A tryptophan on a helix stood out at this site on the cystatin fetuin-A-type domain of antihemorrhagic factor HSF, from Protobothrops flavoviridis. It shared the surface with strands bearing valines, phenylalanines and a proline, and with several acidic side chains.

The target sequence was: VRGDLECDDKEAKNWADDAVRYINEHKLHGHKQALNVIKNICVVPWNGDLVAVFLELNLLETECHVLDPTPVEKCTVRQQHNHAVEMDCDAKIMFNVETFKRDVFVKCH

The starting design, an 84-residue minibinder, was: QPPLTDNQALFRMLMLLSQAFAGEQLVAAGRPGPSLETVREWQREFRRADRVLRRIPNPRQRRAAAGLSRVTATKIRRLLRAAQ

The predicted pose of the binder on its target:
């Protein structure tokens, strides 16, 4: 199933939202990021109880600071010089189907 | 209705697992779980996805997908009994 780029938009969005939540919760300063585009998603049955979800995401900077309790879905997209501020990130979510534990690994560019 | 790809089937099964887990949490808390009609719909969707997962060519991936299906089926079965 590796490399399959087609997926149900609803399921893909759920996983992408998990990754975005992780990114925002682990930022120490700056503004919350909102999901713009899921560029790629792939589900790989890993081993035992593990499933790996790989994501390539394009994100938009919002006007909400990371310490603002406002949910990111309610934050306005920030404009600088009449353009949205974009960021691309690669994420891996290791999901345990028995315990529901999630380990998220993110690298943004 | 077109057949599911392997990736679509995996995502559908993950969705079913998540829904069933949430239903079990409600029942454990003494709250109403999913209706009988909802659980029967989940059984139908489970069967559709599981049929695809059992035919994944890579044997390691197929074995891991079988584990996902087994856990999901167990939870759906419990919820079915609770809804009756």
């Amino acid at each position: 199933v590796r490399g399959d780029l087609e997926c149900d938009d609803k399921e893909a969005k759920n996983w992408a939202d998990d990754a975005v939540r992780y990114i925002n919760e682990h930022k120490l300063h700056g503004h919350k990021q909102a999901l713009n585009v899921i560029k790629n998603i792939c589900v790989v049955p890993w081993n035992g109880d593990l499933v790996a979800v790989f994501l390539e995401l394009n994100l938009l900077e919002t006007e909400c600071h990371v310490l603002d309790p406002t949910p990111v879905e309610k934050c306005t997209v920030r404009q600088q010089h009449n353009h949205a501020v974009e960021m691309d990130c690669d994420a891996k979510i290791m999901f345990n189907v028995e315990t529901f534990k999630r380990d998220v690994f993110v690298k943004c560019h | 209705q077109p057949p599911l790809t392997d990736n679509q089937a995996l995502f559908r099964m993950l969705m079913l697992l998540s829904q069933a887990f949430a239903g079990e949490q409600l029942v454990a808390a003494g709250r109403p779980g999913p209706s009988l009609e909802t659980v029967r719909e989940w059984q139908r969707e489970f069967r559709r996805a599981d049929r695809v997962l059992r035919r994944i060519p890579n044997p390691r991936q197929r074995r891991a997908a079988a584990g996902l299906s087994r856990v999901t089926a167990t939870k759906i079965r419990r919820l079915l009994r609770a809804a009756q």

All structures and outcomes described here came from computation, and none was measured in an experiment. Each round applied one or more mutations to the current lead, meaning the best design up to that point, and compared the variant with it.

Round 1 combined L17F and F21I in the binder's helix 1 with Q61Y in helix 3, and the calculation disfavored the set. Neither the starting design nor the variant could be placed reliably on the target, so there were no contacts to explain the difference. The starting design remained the current lead.

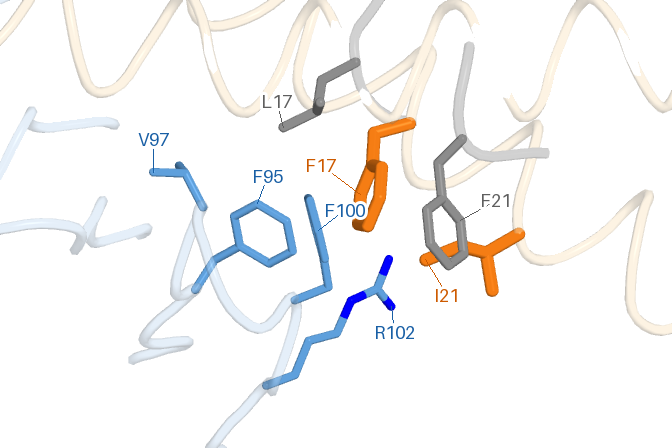
L17F and F21I near target F95, V97, F100 and R102, with old side chains in gray, new ones in orange and target residues in blue. Dashes in these pictures mark polar contacts in a single prediction; the text follows the consensus of the predictions, so the two can differ.

Round 2 tried A65S in helix 3, which was also disfavored. Serine adds a hydroxyl and generally suits a helix less well than alanine, but with the binding geometry still uncertain, the cause could not be identified. The alanine stayed.

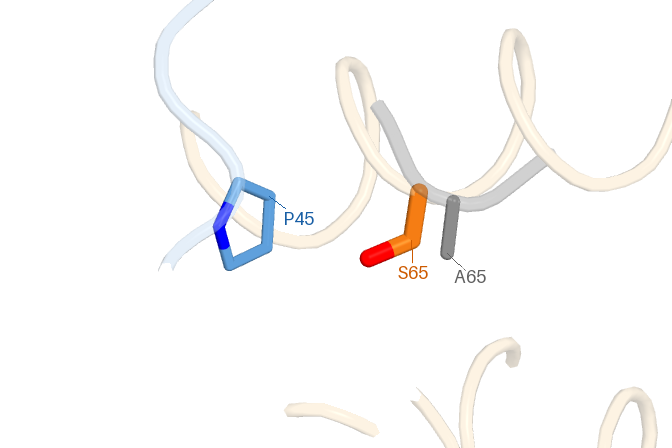
A65S beside target P45.

In round 3, D6Y, M15R and G67R together were strongly favored by the calculation. The binder now took up a well-defined position. Its R15, in helix 1, lay against target E11 and formed a salt bridge with it, while its R67, in helix 3, rested on target D49 and paired with both D49 and E98. Binder Y6 made no consistent contact.

Matching the target's carboxylates with arginines on separate helices plausibly fixed the binder's orientation, although no mutation was tested alone. All three entered the current lead.

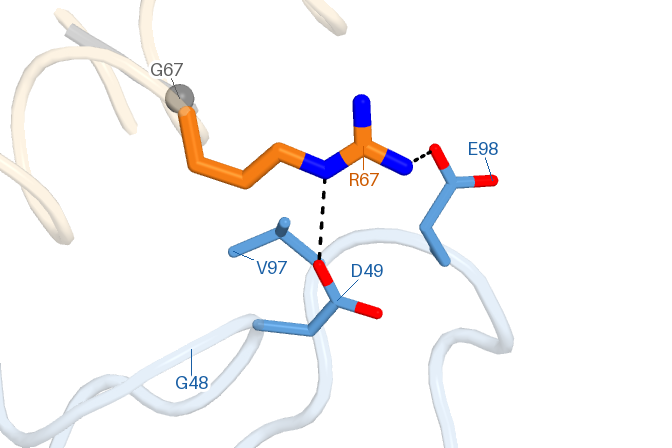
G67R among target G48, D49, V97 and E98.

Round 4 introduced L17W, and the calculation strongly disfavored it. From helix 1, the leucine had nestled against target F95, V97 and F100, a hydrophobic cluster well suited to an aliphatic side chain. With tryptophan, the model no longer settled on a binding mode. The large, rigid indole probably did not fit the available space, and L17 was retained.

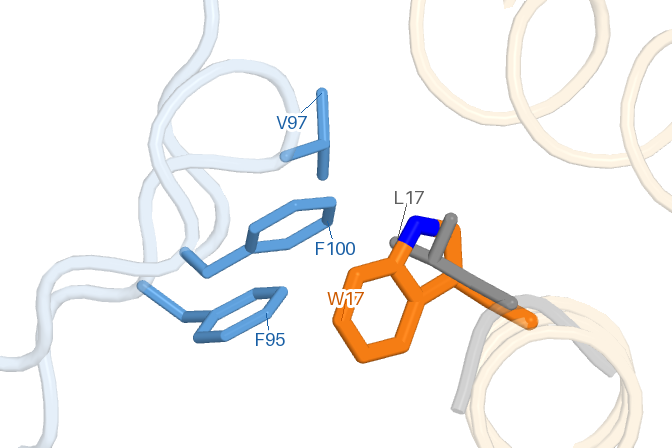
L17W with target F95, V97 and F100.

S18M, in round 5, was favored by the calculation. The serine in helix 1 had only grazed target F100, whereas methionine reached target W15, the helical tryptophan, and F95. A flexible, nonpolar side chain can mold itself to aromatic rings, which likely explained the gain. Further along the helix, binder T5 gained a hydrogen bond to target E6, binder Q8 met the same glutamate, and binder F11 touched target C7. M18 was carried forward.

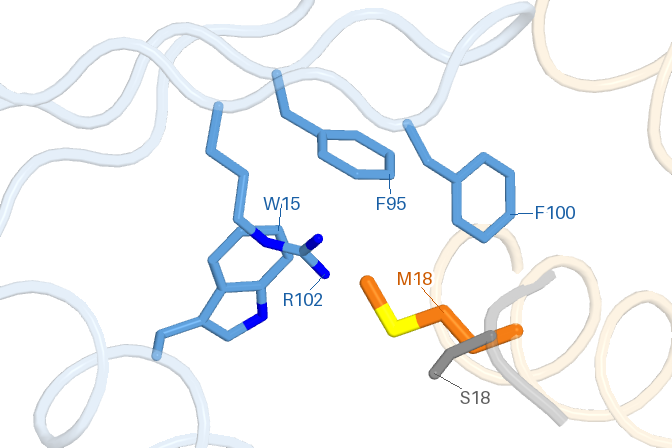
S18M with target W15, F95, F100 and R102.

Round 6 tested R60L in helix 3 and was disfavored. The arginine had hydrogen-bonded to the backbone of target W46 and leaned on target N47. Leucine, whose side chain cannot donate a hydrogen bond, made only faint contact with W46, suggesting that this spot called for reach and polarity. Binder L14 picked up target V43, but binder T5 and N7 lost target E6, and binder F11 lost target V53. The current lead kept R60.

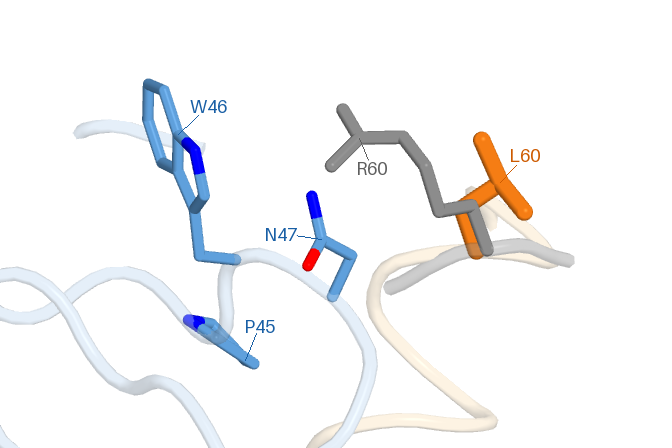
R60L beside target P45, W46 and N47.

The calculation likewise disfavored F21H in round 7. Both rings sat against target F100 from helix 1, so the contact survived while its chemistry changed. Histidine is smaller and more polar than phenylalanine and was presumably a poorer partner for a hydrophobic ring. Binder T5, N7 and Q8 also lost their interactions with target E6, although binder L14 gained target V43. The mutation was dropped.

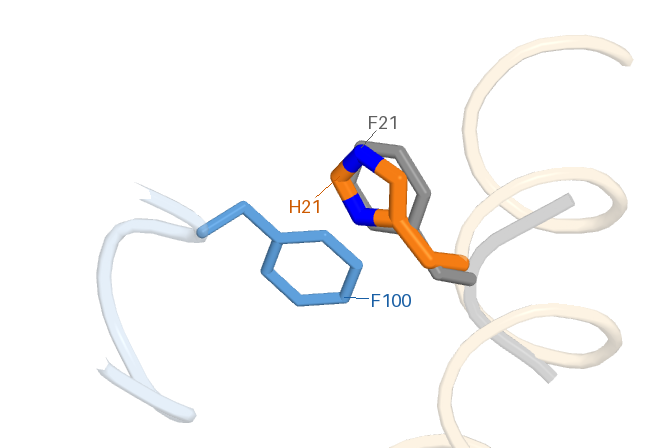
F21H next to target F100.

Round 8 made Q61I, to which the calculation was essentially indifferent. Glutamine and isoleucine both lay against target P45, so extra hydrophobicity here appeared to add little. Contacts on helix 1 were traded: binder R12 gained a salt bridge to target E6 as binder T5 and N7 let go of it, and binder F11 exchanged target C7 for D9 and A12. The current lead was unchanged.

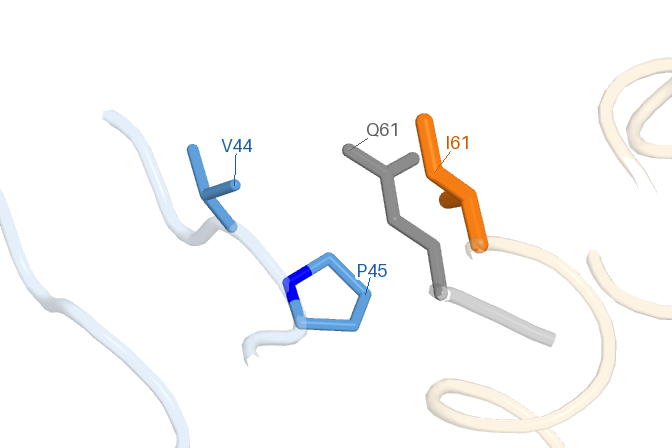
Q61I with target V44 and P45.

In round 9, L68Y in helix 3 was disfavored by the calculation. Leucine had touched target V97. Tyrosine kept that contact, extended to target P45, L50 and V51, and hydrogen-bonded to the backbones of target W46 and L50. However, binder R60 and A64 both lost target N47, and the hydrogen bond from binder T5 to target E6 disappeared.

Accommodating the ring and burying its hydroxyl may have cost more than the new interactions repaid. A residue can gain contacts while the interface as a whole suffers, and L68 stayed.

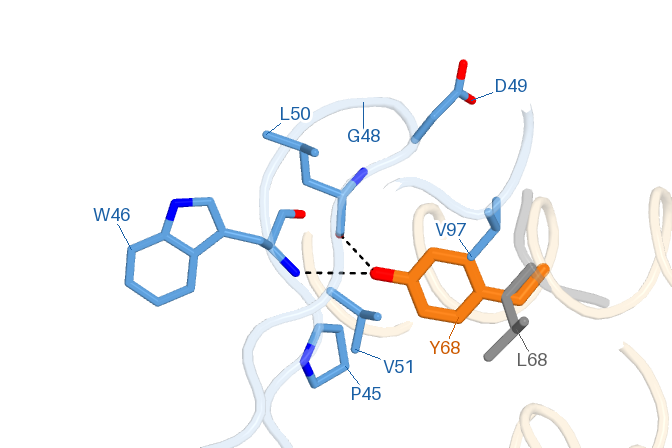
L68Y among target P45, W46, L50, V51 and V97.

Round 10 brought L10A in helix 1, and the calculation favored it. Alanine met target V43 and P45 just as leucine had. The differences lay nearby: binder F11 gained target D9 and A12, and binder R12 formed a salt bridge with target E6, while binder T5, N7 and Q8 lost their interactions with E6.

A similar exchange had brought no benefit in round 8, so it was unlikely to be the whole explanation. Perhaps the small, helix-friendly alanine let the binder sit more comfortably against the target strand. This variant became the current lead.

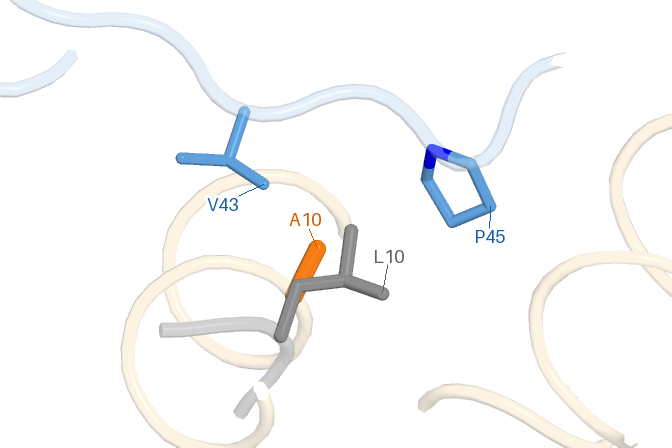
L10A facing target V43 and P45.

A10Y followed in round 11 and was heavily disfavored. Where the alanine methyl had fitted against target V43 and P45, tyrosine left the complex without a dependable predicted arrangement. The order of alanine, then leucine, then tyrosine suggested a tight limit on size at this position. A10 was kept.

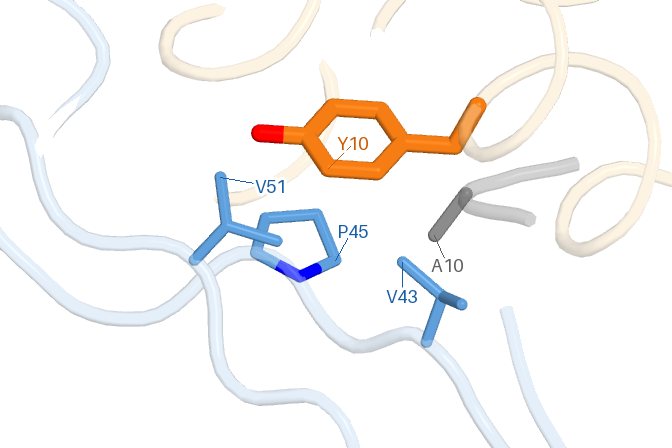
A10Y with target V43, P45 and V51.

Round 12 tested Q61F, which came out about level with the current lead. The ring contacted target V44 and W46 in place of the glutamine's partner, P45. Meanwhile, binder R12 lost its salt bridge to target E6, and binder L68 parted from target V97. Gains and losses may have cancelled, and the mutation was not adopted.

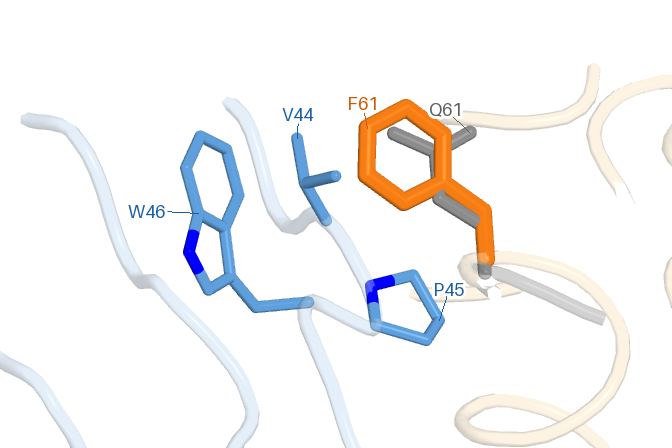
Q61F along target V44, P45 and W46.

Round 13 grouped A10I, Q61Y and R67Y, a combination disfavored by the calculation. Binder I10 still met target V43 and P45, and binder Y61 covered target V44 as well as P45. Binder Y67 lay against target D49, V97 and E98 and hydrogen-bonded to E98, but the arginine's salt bridge to D49 was gone. Binder F11 also moved from target E6, D9 and A12 toward C7 and W15.

The lost charge pair or the branched bulk at position 10 could have been responsible, but the effects were not separable. None of the three was kept.

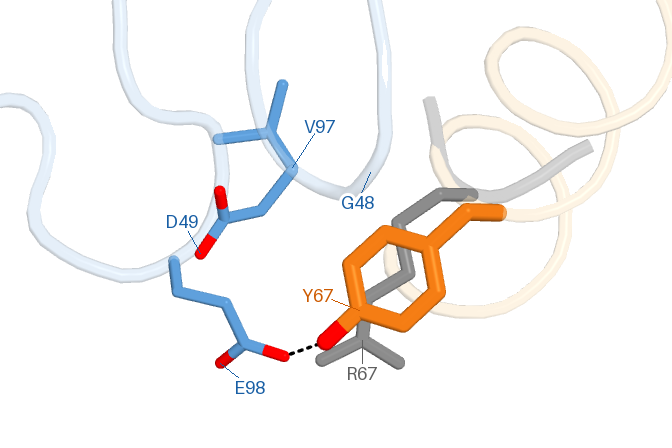
R67Y among target G48, D49, V97 and E98.

In round 14, the calculation strongly disfavored R12K, A65K and L68R together. In the current lead, R12 paired with target E6, A65 sat against target P45, and L68 touched target V51 and V97. The variant had no trustworthy placement. Putting long, charged side chains against nonpolar surface was a likely cause, though the blame could not be assigned to one mutation. The set was discarded.

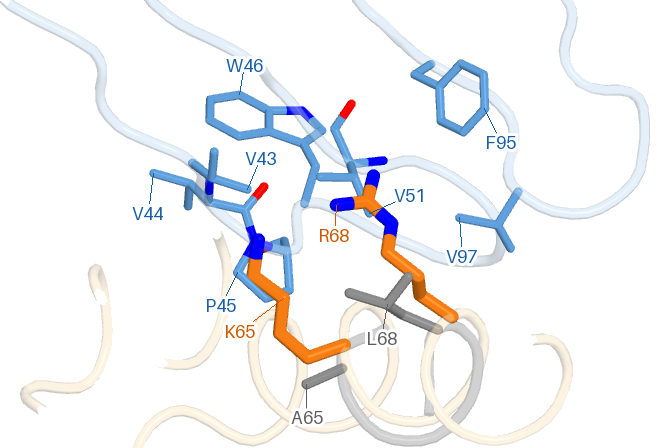
L68R and A65K, with the variant laid onto the earlier design's pose, near target P45, V51, F95 and V97.

N7Y, in round 15, was neither favored nor disfavored to any clear degree. The asparagine in helix 1 had contacted target C42, and tyrosine added target V44. Against that, binder F11 lost target E11, and the salt bridge between binder R12 and target E6 broke. The position seemed to accept a ring without profiting from it, and N7 remained.

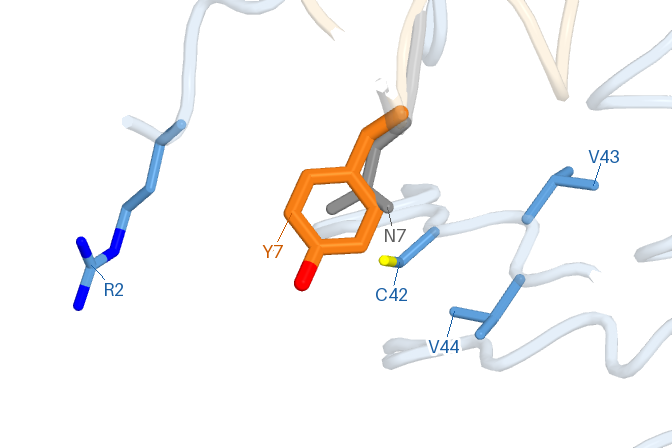
N7Y near target R2, C42, V43 and V44.

Round 16 joined L17W, L68Y and V71A, and was disfavored by a wide margin. Binder L17 had rested on target V97 and F100, and binder L68 on target V51 and V97, while binder V71 in helix 3 had merely brushed target V97 and E98. No reliable complex emerged for the variant. Both aromatic substitutions had already been disfavored singly, so crowding was a reasonable reading, and the effect of V71A stayed unknown. The current lead stood.

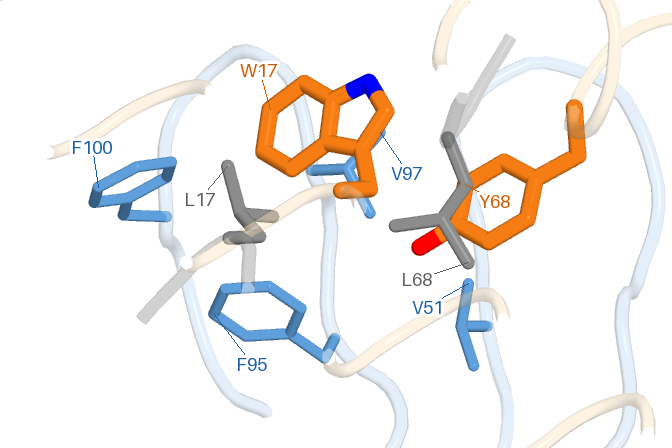
L17W and L68Y with target V51, F95, V97 and F100.

Round 17 placed Q8D, A10Y and F11R in helix 1, and the calculation sharply disfavored them. Binder Q8 had scarcely reached target E6, but A10 had met target V43 and P45, and binder F11 had spread across target E6, D9, E11, A12, I41 and V43. The variant's position became uncertain. Because A10Y alone had done as much, the round said little about the other two mutations. All were left behind.

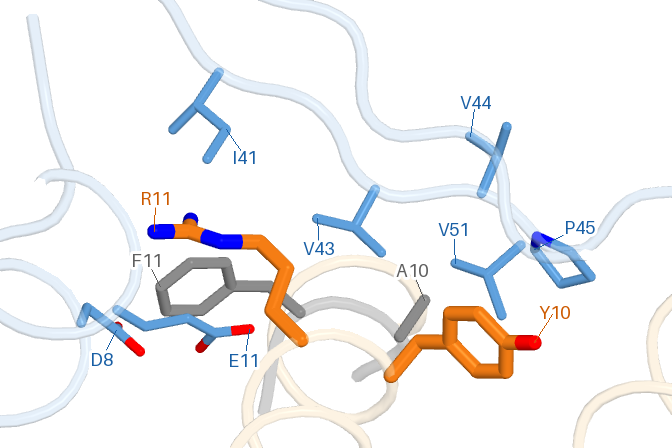
F11R and A10Y near target E11, I41, V43 and P45.

R12N, L68V and V71R made up round 18 and were also strongly disfavored. The binder shifted on the target, and none of the new side chains found a lasting partner. Binder position 12 lost its salt bridge to target E6, position 68 lost target V51 and V97, and position 71 gave up its light touch on target V97 and E98. Binder F11, L14 and M18 also separated from target E6, V43 and W15, respectively. Shortening two contacting side chains may have loosened the arrangement, though the added arginine could have contributed too. The current lead was retained.

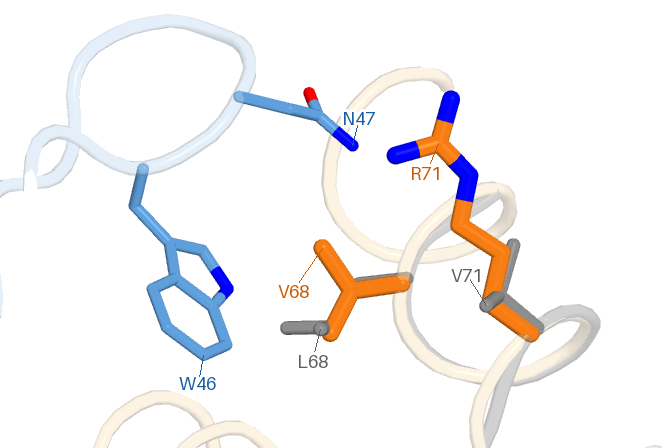
L68V and V71R, with the old binder laid onto the new pose, near target W46 and N47.

Round 19 tried L17K, which the calculation strongly disfavored. Leucine had lain against target V97 and F100, and with lysine no credible binding mode remained. Burying a charge on this patch would probably be costly. Together with L17W, the result suggested that the position needed both moderate size and nonpolar character, and L17 stayed.

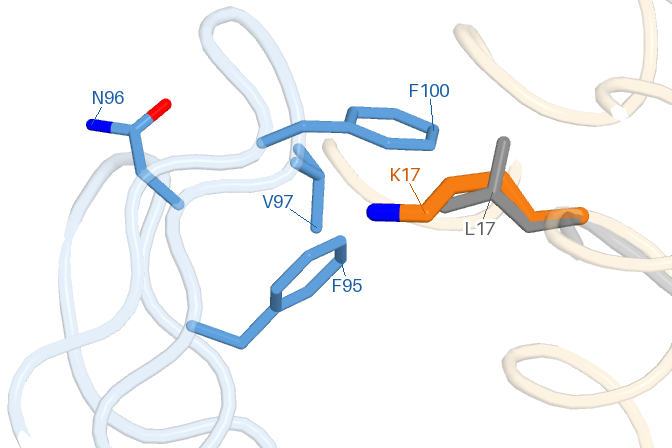
L17K, with the variant laid onto the earlier design's pose, near target F95, N96, V97 and F100.

The best design overall was the one from round 10: QPPLTYNQAAFRMLRLLMQAFAGEQLVAAGRPGPSLETVREWQREFRRADRVLRRIPNPRQRRAAARLSRVTATKIRRLLRAAQ

It differed from the start by D6Y, L10A, M15R, S18M and G67R. The calculation favored it by a large margin over the starting design, and its interface was predicted with confidence.

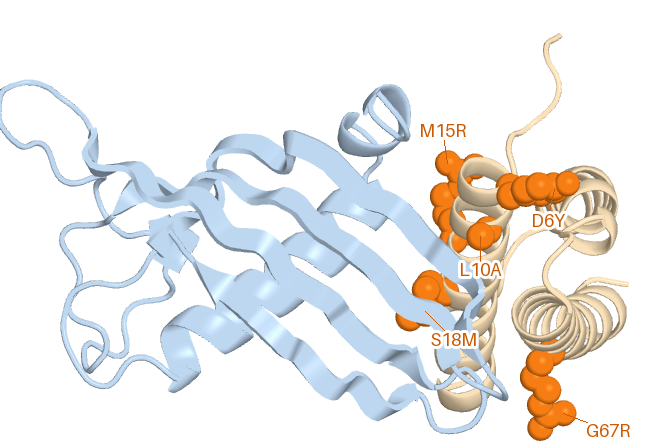
The whole final complex, with the target in pale blue, the binder in pale orange and the side chains that differ from the start as orange spheres.

Taken together, the predictions favored a closely fitted hydrophobic center flanked by arginines. On the binder's helix 1, that meant a small A10 against target V43 and P45, an aliphatic L17 against target V97 and F100, a flexible M18 reaching target W15 and F95, and a nonpolar aromatic F21 on target F100. Binder F11 and L14 also carried the modelled interface, though neither was varied alone. On helix 3, A64 and A65 lay against the target strand around P45, L68 covered target V51 and V97, and K75 touched target F100.

Around that center, binder R12, R15 and R67 paired with target E6, D9 and D49 in the final model, and the long, polar R60 met target N47. Binder positions 7 and 61 tolerated the single substitutions tried, with no clear gain. The predictions went against bulky rings at binder positions 10, 17 and 68, charge at 17, added polarity at 21, and variants that gave up the arginines at 12, 60 or 67.